# Substitutions in a minibinder against a Bet v I/Major latex protein domain-containing protein

The target was a Bet v I/Major latex protein domain-containing protein from Fungi incertae sedis.

Target sequence: MDSATRVQESRVFPHPINVVWNHVRPADFKFWTSAVKETQVEGGLPGEVGSQRKVTFKDGTVQRYQIVELSDLAYFITYEMIESNPPIKSSAALHTIKLRKITHDNSTLVEWESDYSSSGNETASVVEDSRLKKKEALQDLAKALGSK

Starting binder sequence: DRRRRRELAKLLRRQHFRLYVMARRRLRDADDDDDDAAFYRRAARAARYAFDHDPDDPDAFFRLVRFLLRSRDPSLRRVARRLARDVRRVLRR

Computed backbone of the complex, before any changes:
Amino acid sequence: MDSATRVQESRVFPHPINVVWNHVRPADFKFWTSAVKETQVEGGLPGEVGSQRKVTFKDGTVQRYQIVELSDLAYFITYEMIESNPPIKSSAALHTIKLRKITHDNSTLVEWESDYSSSGNETASVVEDSRLKKKEALQDLAKALGSK
Amino acid sequence: DRRRRRELAKLLRRQHFRLYVMARRRLRDADDDDDDAAFYRRAARAARYAFDHDPDDPDAFFRLVRFLLRSRDPSLRRVARRLARDVRRVLRR
């Protein structure tokens, strides 16, 4: 029986929420330049729930994601990895990126969480890999926004 | 056929996990005195039970969908309908 494991990383960006949302909402990970080579929109209109992304990583990994839920009012997008080559060690992976406005200085908190279904033997490596990738991607988002 | 049954089982397991996580996240975000907290707690328990015990049973899945359609959250209702449509598509084949 697999266990469900949650991984979360977050970071504050000194930019208005709509500016940050424009980079996150497409779920194409174009901001993640250290790891992502290209992304193709498949199976629907861009920004449509149910549409898919084929993400090709620089290391040769190819993954497909499906948008499961999207709210422009609440500033979150939920997507699932439905295919990976090479396969990842989890049997299910569901992700949400949620933004929150920090009204004091009009900055943005980005919360990126993932839920994995994996065997107990593989959980530690799934968690560590997820954390490292999220930290890298959040650093790349800062660069894409013109901040350090 | 066996290929279709395997495809359906894989899909149902994934759909149960999706619903569990989505319900659990809503429960975490609900206020303590929110009527919706009890709803999300029941939803998360039902989805987790189905994921653990009935992962390839379409009847369990559709019961969960019918429960979720009573949600006050229109986004959760839309997700439940889409996931049910995907399962129905496989069943028709």

All structures and outcomes here were computational predictions, and none was measured in an assay.

## Candidate 1: V21D

Binder V21, in helix 1, packed against target L94 and D115. Replacing it with aspartate caused a large predicted loss, and the parent sequence was kept. The candidate could not be placed reliably on the target. A carboxylate was probably ill suited to a site between a hydrophobic leucine and another acid.

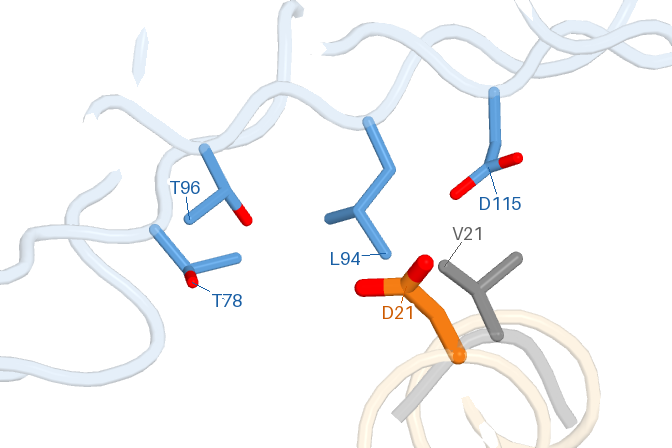
V21D with target T78, L94, T96 and D115, showing the old side chain in gray, the new one in orange and target residues in blue. Each close-up shows one of several predicted models, with close polar atoms joined by dashes; the discussion ignores those that don't recur across predictions.

## Candidate 2: D52V

In binder helix 2, D52 only grazed target M1. Predicted affinity fell with valine, which was not retained. The modelled complex was too uncertain to assign new contacts. The original contact hardly explained the result, although removing a negative charge may have mattered.

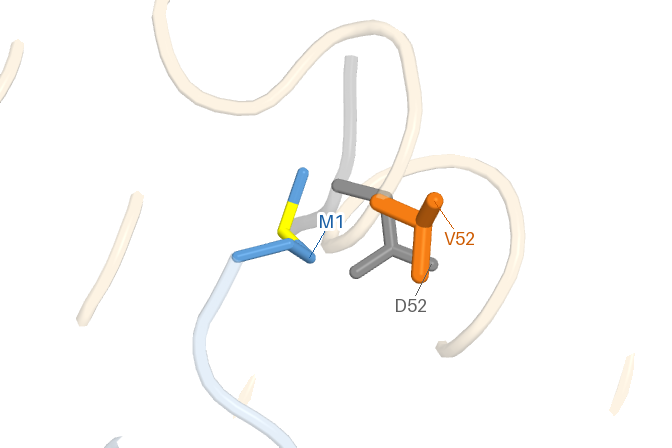
D52V with target M1.

## Candidate 3: R82D

Binder R82, in helix 4, hydrogen-bonded to the backbone of target V49 and lay against V49 and G50. Aspartate left predicted affinity essentially unchanged, and the parent sequence stood. D82 made no consistent target contact, suggesting that the arginine's interactions had contributed little.

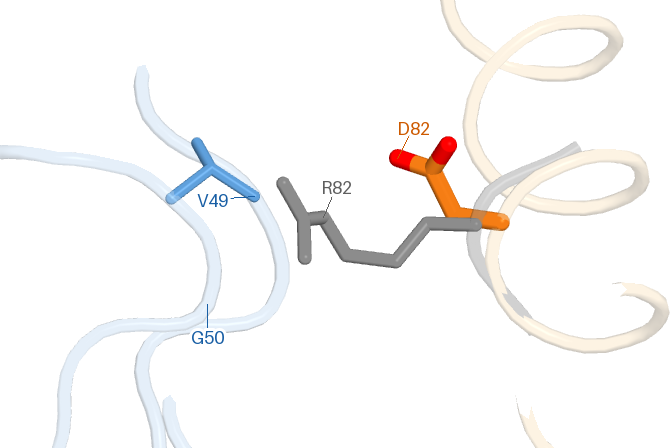
R82D with target V49 and G50.

## Candidate 4: D52E

This substitution lengthened binder D52, which lightly touched target M1, by one methylene group while preserving its charge. The result was a predicted gain, and the candidate became the parent sequence.

E52 still only brushed target M1. Elsewhere, binder Y20 gained packing against target A4 and binder D29 formed a salt bridge with target R100, while binder R14 stopped packing against target E80. Glutamate generally suits a helix better than aspartate and may have helped the binder settle, but its own contact did not explain the gain.

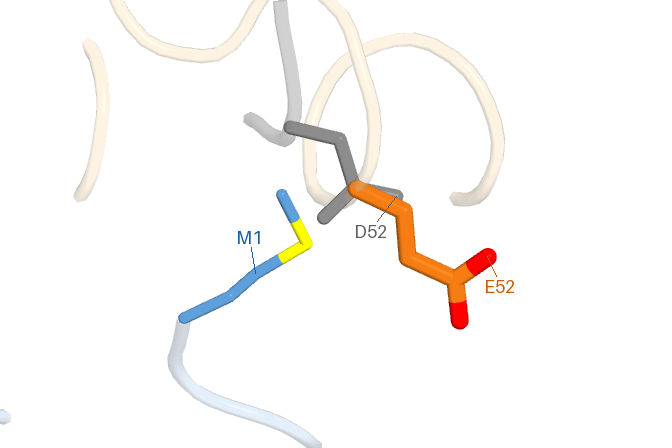
D52E with target M1.

## Candidate 5: R25P

Binder R25, in helix 1, hydrogen-bonded to target T96 and the L94 backbone, packed against E113, and formed salt bridges with E113 and D115. Proline lowered predicted affinity and was not carried forward.

P25 kept only a marginal contact with target T96. Binder R28 gained a salt bridge with target E111, but binder Y20 lost its packing and binder S75 its hydrogen bond to target E69. Proline could not replace arginine's polar interactions and probably also disturbed the helix.

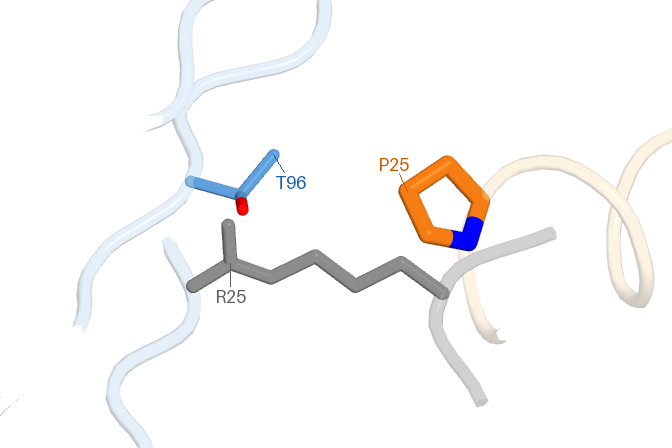
R25P with target T96, with the parent binder superimposed on the new pose.

## Candidate 6: A80V

Binder A80, in helix 4, had no persistent contact with the target. With valine in its place, predicted affinity rose, and A80V joined D52E in the parent sequence.

V80 did not engage the target either. The only new interface feature placed binder D73 near the like-charged target E69, which offered no explanation. The larger hydrophobic side chain may have improved packing within the binder.

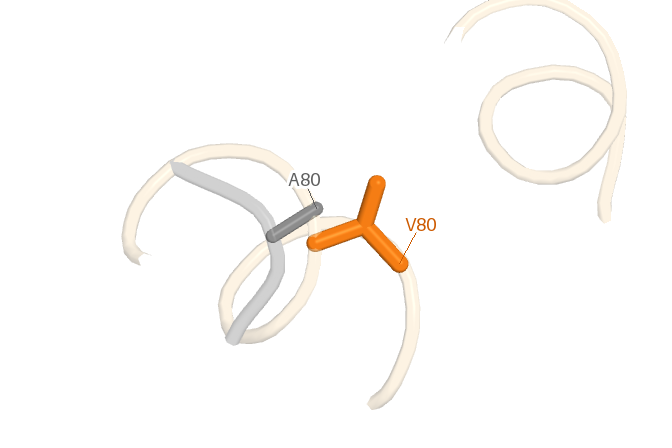
A80V, with no target residue near enough to be drawn.

## Candidate 7: R24Q and S75K

Binder R24, in helix 1, formed salt bridges with target E113 and D115 while lying against the like-charged target R6. Binder S75, in helix 4, packed against target E69 and hydrogen-bonded to it. Together, the substitutions produced a large predicted loss, and neither was kept.

Q24 only grazed target R6, and K75 hydrogen-bonded to target S71. Binder R25 also lost its bond to the target L94 backbone, and binder D29 its salt bridge. Removing the R24 salt bridges was a plausible cause, but this candidate could not separate the two substitutions.

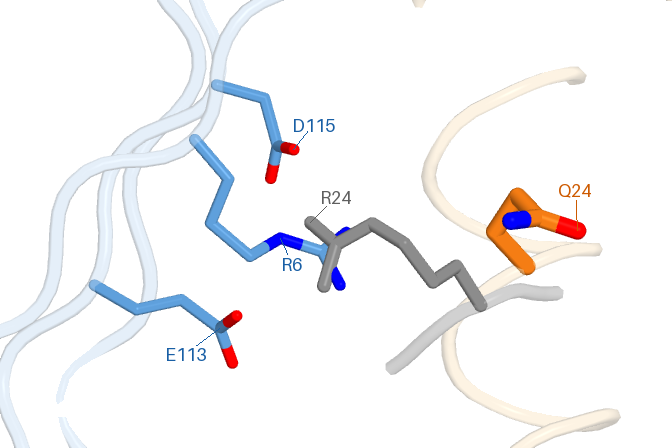
R24Q with target R6, E113 and D115.

## Candidate 8: F51R

The ring of binder F51, in helix 2, rested on target D2, S3 and A4. Arginine made no appreciable difference to predicted affinity, so the parent sequence retained phenylalanine.

R51 made only a glancing contact with target S117. Binder R14, F17 and R18 gained contacts with target E80, A93 and Q66, respectively, while binder R24 and D29 lost salt bridges with target E113 and R100. These shifts may have offset one another.

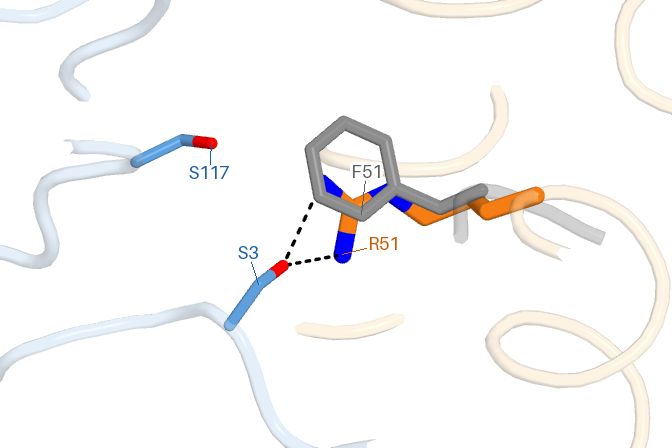
F51R with target S3 and S117, with the parent binder overlaid on the new pose.

## Candidate 9: R24Y

Tyrosine replaced binder R24, which paired with target E113 and D115 and packed against target R6. Predicted affinity fell sharply, and the parent sequence was kept.

Y24 still lay against target R6 but formed no salt bridges, and the bridge from binder D29 to target R100 also disappeared. As packing was preserved, the likely requirement was a positive charge reaching the target's acids, which neither tyrosine nor glutamine supplied.

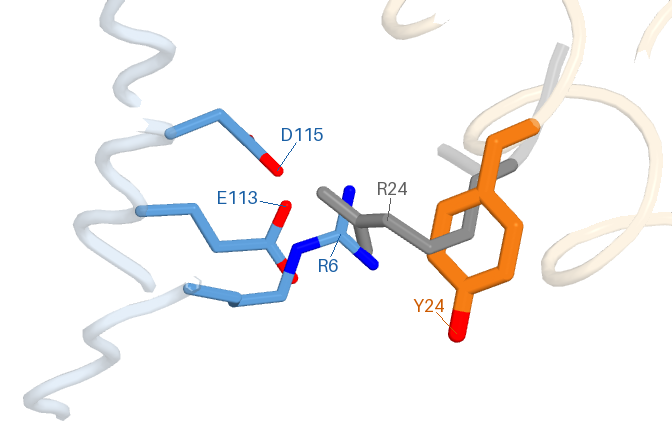
R24Y with target R6, E113 and D115.

## Candidate 10: E52L

Binder E52, in marginal contact with target M1, was changed to leucine. A predicted loss followed, and glutamate stayed.

L52 touched target M1 just as lightly, but salt bridges were lost between binder R24 and target E113 and between binder D29 and target R100. Because leucine is also a good helix former, helix preference alone seemed insufficient at this position. Together with the valine result, this suggested a role for negative charge.

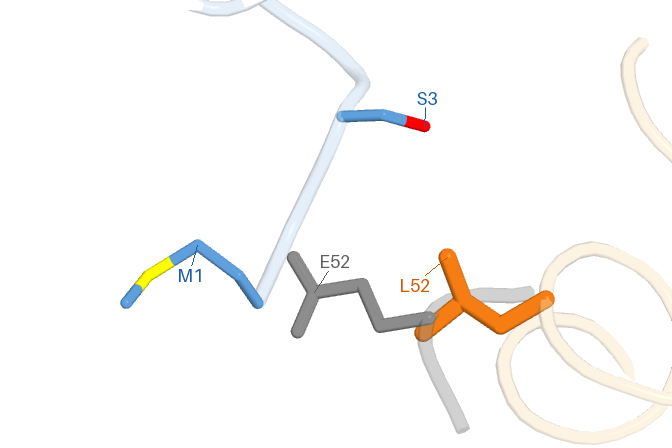
E52L with target M1 and S3.

## Candidate 11: S75R

Binder S75, which packed against and hydrogen-bonded to target E69, was replaced with arginine. The candidate showed a predicted loss and was set aside.

R75 lay against target E69 without forming a hydrogen bond or salt bridge, and binder D29 lost its pairing with target R100. The long side chain apparently could not position its charge to use the neighboring acid.

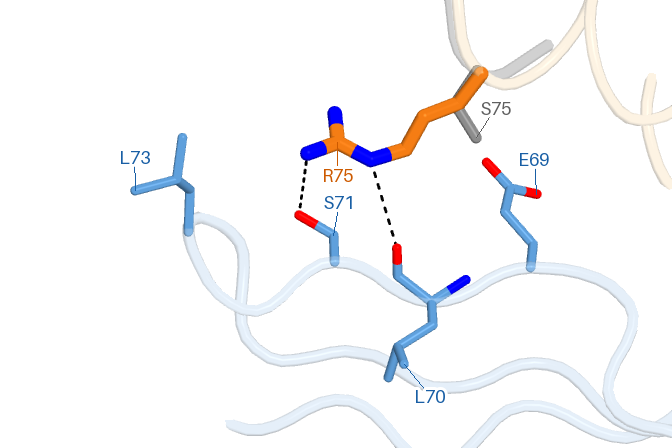
S75R with target E69, L70, S71 and L73.

## Candidate 12: F17T and R25N

Both substitutions lay in binder helix 1. F17 packed against target A4, A92, D115, Y116 and S117. R25 contacted target L94, H95 and T96 and formed salt bridges with target E113 and D115. Predicted affinity fell for the pair, and neither substitution was retained.

T17 only skimmed target A92, L94, D115 and S117. N25 took different partners, hydrogen-bonding to target E69 and T78 and packing against F76. These probably failed to compensate for the lost aromatic packing and salt bridges, although the share of each substitution was unresolved.

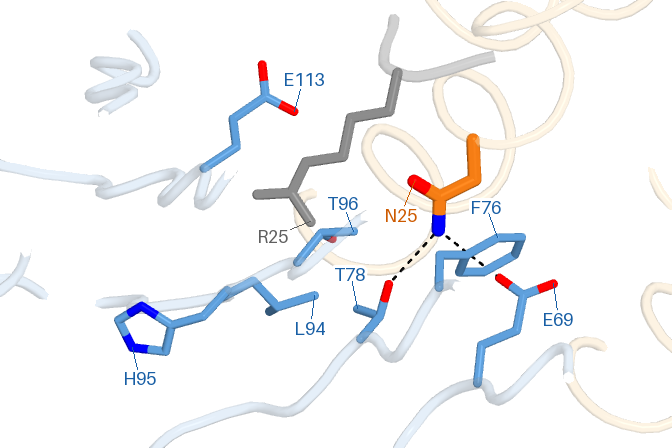
R25N with target E69, F76, T78, L94, H95, T96 and E113.

## Candidate 13: L76K

Binder L76, in helix 4, made only slight contact with target E69. Lysine gave a predicted loss, leaving the parent sequence in place.

K76 packed against target E69 and formed a salt bridge with it, but binder R26 lost its own bridge to that residue. The new pairing thus seemed to displace an existing one, and removing leucine may also have weakened the binder's internal packing.

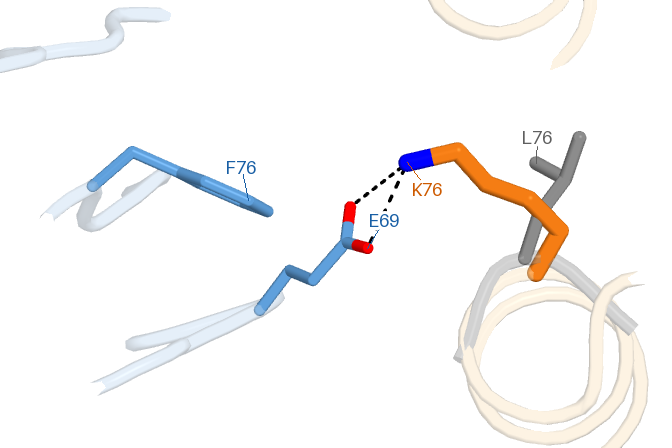
L76K with target E69 and F76.

## Candidate 14: R2E

Binder R2, at the start of helix 1, made no sustained target contact. Reversing its charge lowered predicted affinity, so arginine was kept. Binder E2 likewise had no steady partner on the target, and no other contacts changed, leaving the loss unexplained by the interface.

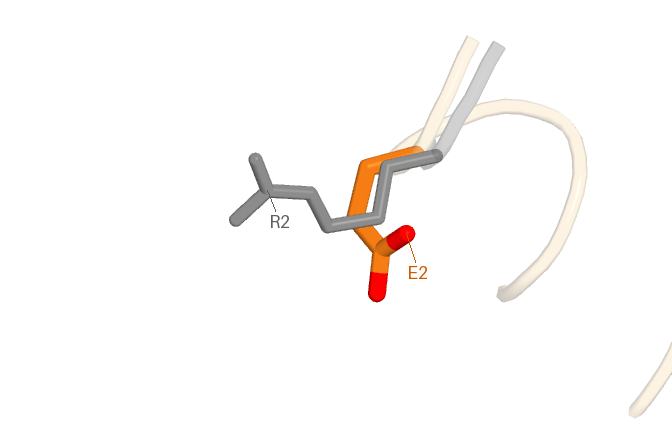
R2E, with the parent binder superimposed on the new pose and no target residue near enough to be drawn.

## Candidate 15: S75K

Lysine was introduced alone at binder S75, the hydrogen-bond partner of target E69. The outcome was a predicted loss, and the substitution was dropped.

K75 packed against target S71 instead of E69. Like arginine, it gave up the serine's hydrogen bond without gaining a salt bridge, a possible reason for the decline. The loss was smaller than that of candidate 7, implying that R24Q had added to the cost there.

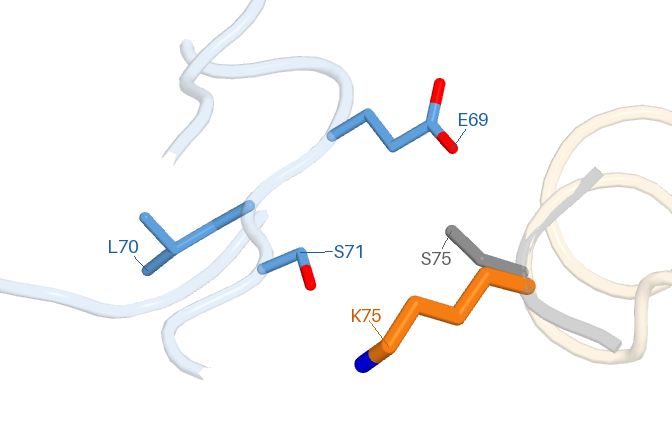
S75K with target E69, L70 and S71.

## Candidate 16: M22L and S75I

Binder M22, in helix 1, lightly touched target V68 and L94, while binder S75 packed against and hydrogen-bonded to target E69. Predicted affinity rose when they became leucine and isoleucine, and both substitutions entered the parent sequence.

L22 grazed target E69 and T78, and I75 packed against target E69 and S71. Binder D73 no longer sat near the like-charged target E69. Compact nonpolar packing and reduced repulsion may have outweighed the lost hydrogen bond, but neither substitution was tested alone.

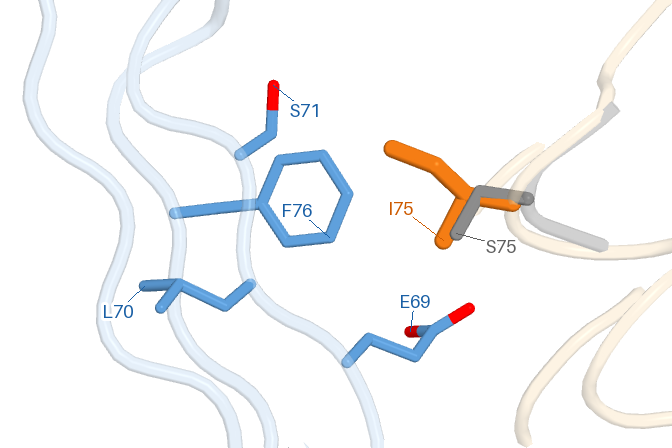
S75I with target E69, L70, S71 and F76.

## Candidate 17: E52N

In the new parent sequence, binder E52 had no consistent target contact. Changing it to asparagine brought a large predicted loss, and glutamate was retained.

N52 packed against target M1, while packing was lost between binder R24 and target R6 and between binder F51 and target A4. Asparagine is uncharged and a poorer helix former, so it may have lacked both properties that suited glutamate to this position.

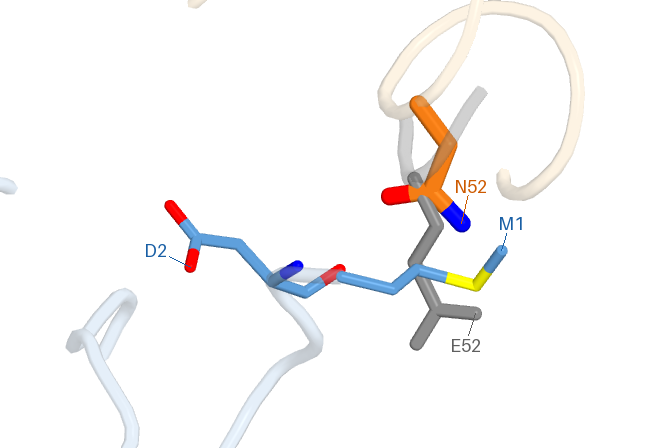
E52N with target M1 and D2.

## Candidate 18: H16F

Binder H16, in helix 1, did not steadily engage the target. Predicted affinity held about level with phenylalanine, and the parent sequence was unchanged. F16 found no regular target partner either, and binder R25 lost only its packing against target H95. The position probably contributed little to the interface.

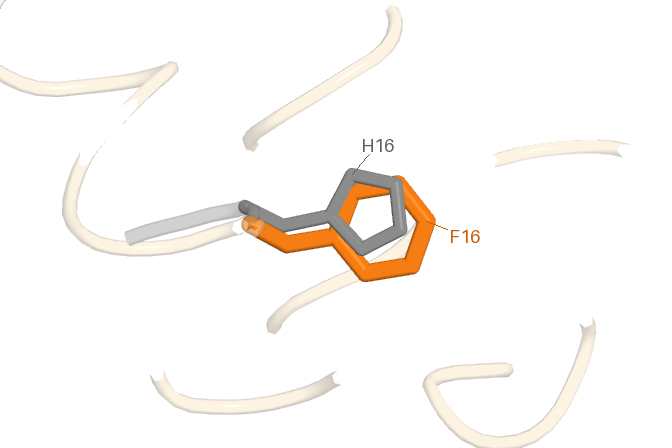
H16F, with no target residue near enough to be drawn.

## Final design: M22L, D52E, S75I and A80V

Candidate 16 was the best design overall. It showed a large predicted gain over the starting binder, and its interface was modelled with confidence.

Final binder sequence: DRRRRRELAKLLRRQHFRLYVLARRRLRDADDDDDDAAFYRRAARAARYAFEHDPDDPDAFFRLVRFLLRSRDPILRRVVRRLARDVRRVLRR

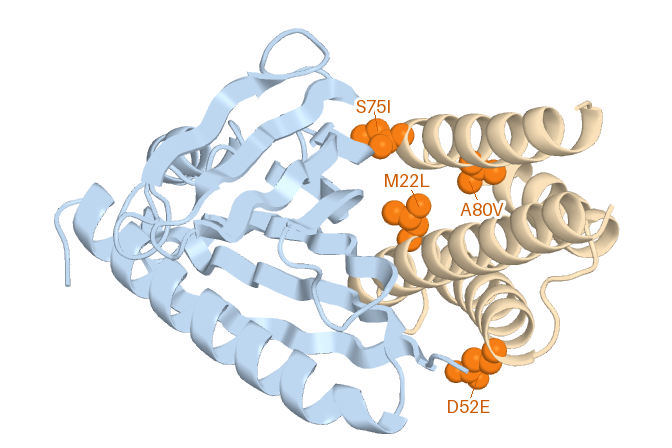
The final complex, with the target in pale blue, the binder in pale orange and the side chains that differ from the start as orange spheres.

## What the predictions favored

Binder helix 1 carried most of the interface along the target's strands. The predictions favored a small hydrophobic residue at binder position 21, against target L94, and arginines at positions 24 and 25, reaching target E113 and D115. Binder F17 supplied broad aromatic packing around target A92 and Y116, although its contribution was never isolated. Binder R18, R26, R28 and D29 added salt bridges with target E80, E69, E113 and R100, respectively.

On binder helix 4, the favored arrangement placed I75 against target E69 and S71, in combination with binder L22, and V79 against target V68 and E69. Glutamate at binder position 52 and valine at 80 were preferred despite having no steady target contact, presumably for indirect reasons. Binder positions 16, 51 and 82 each tolerated the one substitution tried.

The predictions disfavored an acid at binder position 21 or 2, neutral replacements at 24, proline at 25, uncharged residues at 52, and long basic side chains at 75 or 76. Adding positive charge near target E69 did not raise predicted affinity, even when a new salt bridge formed.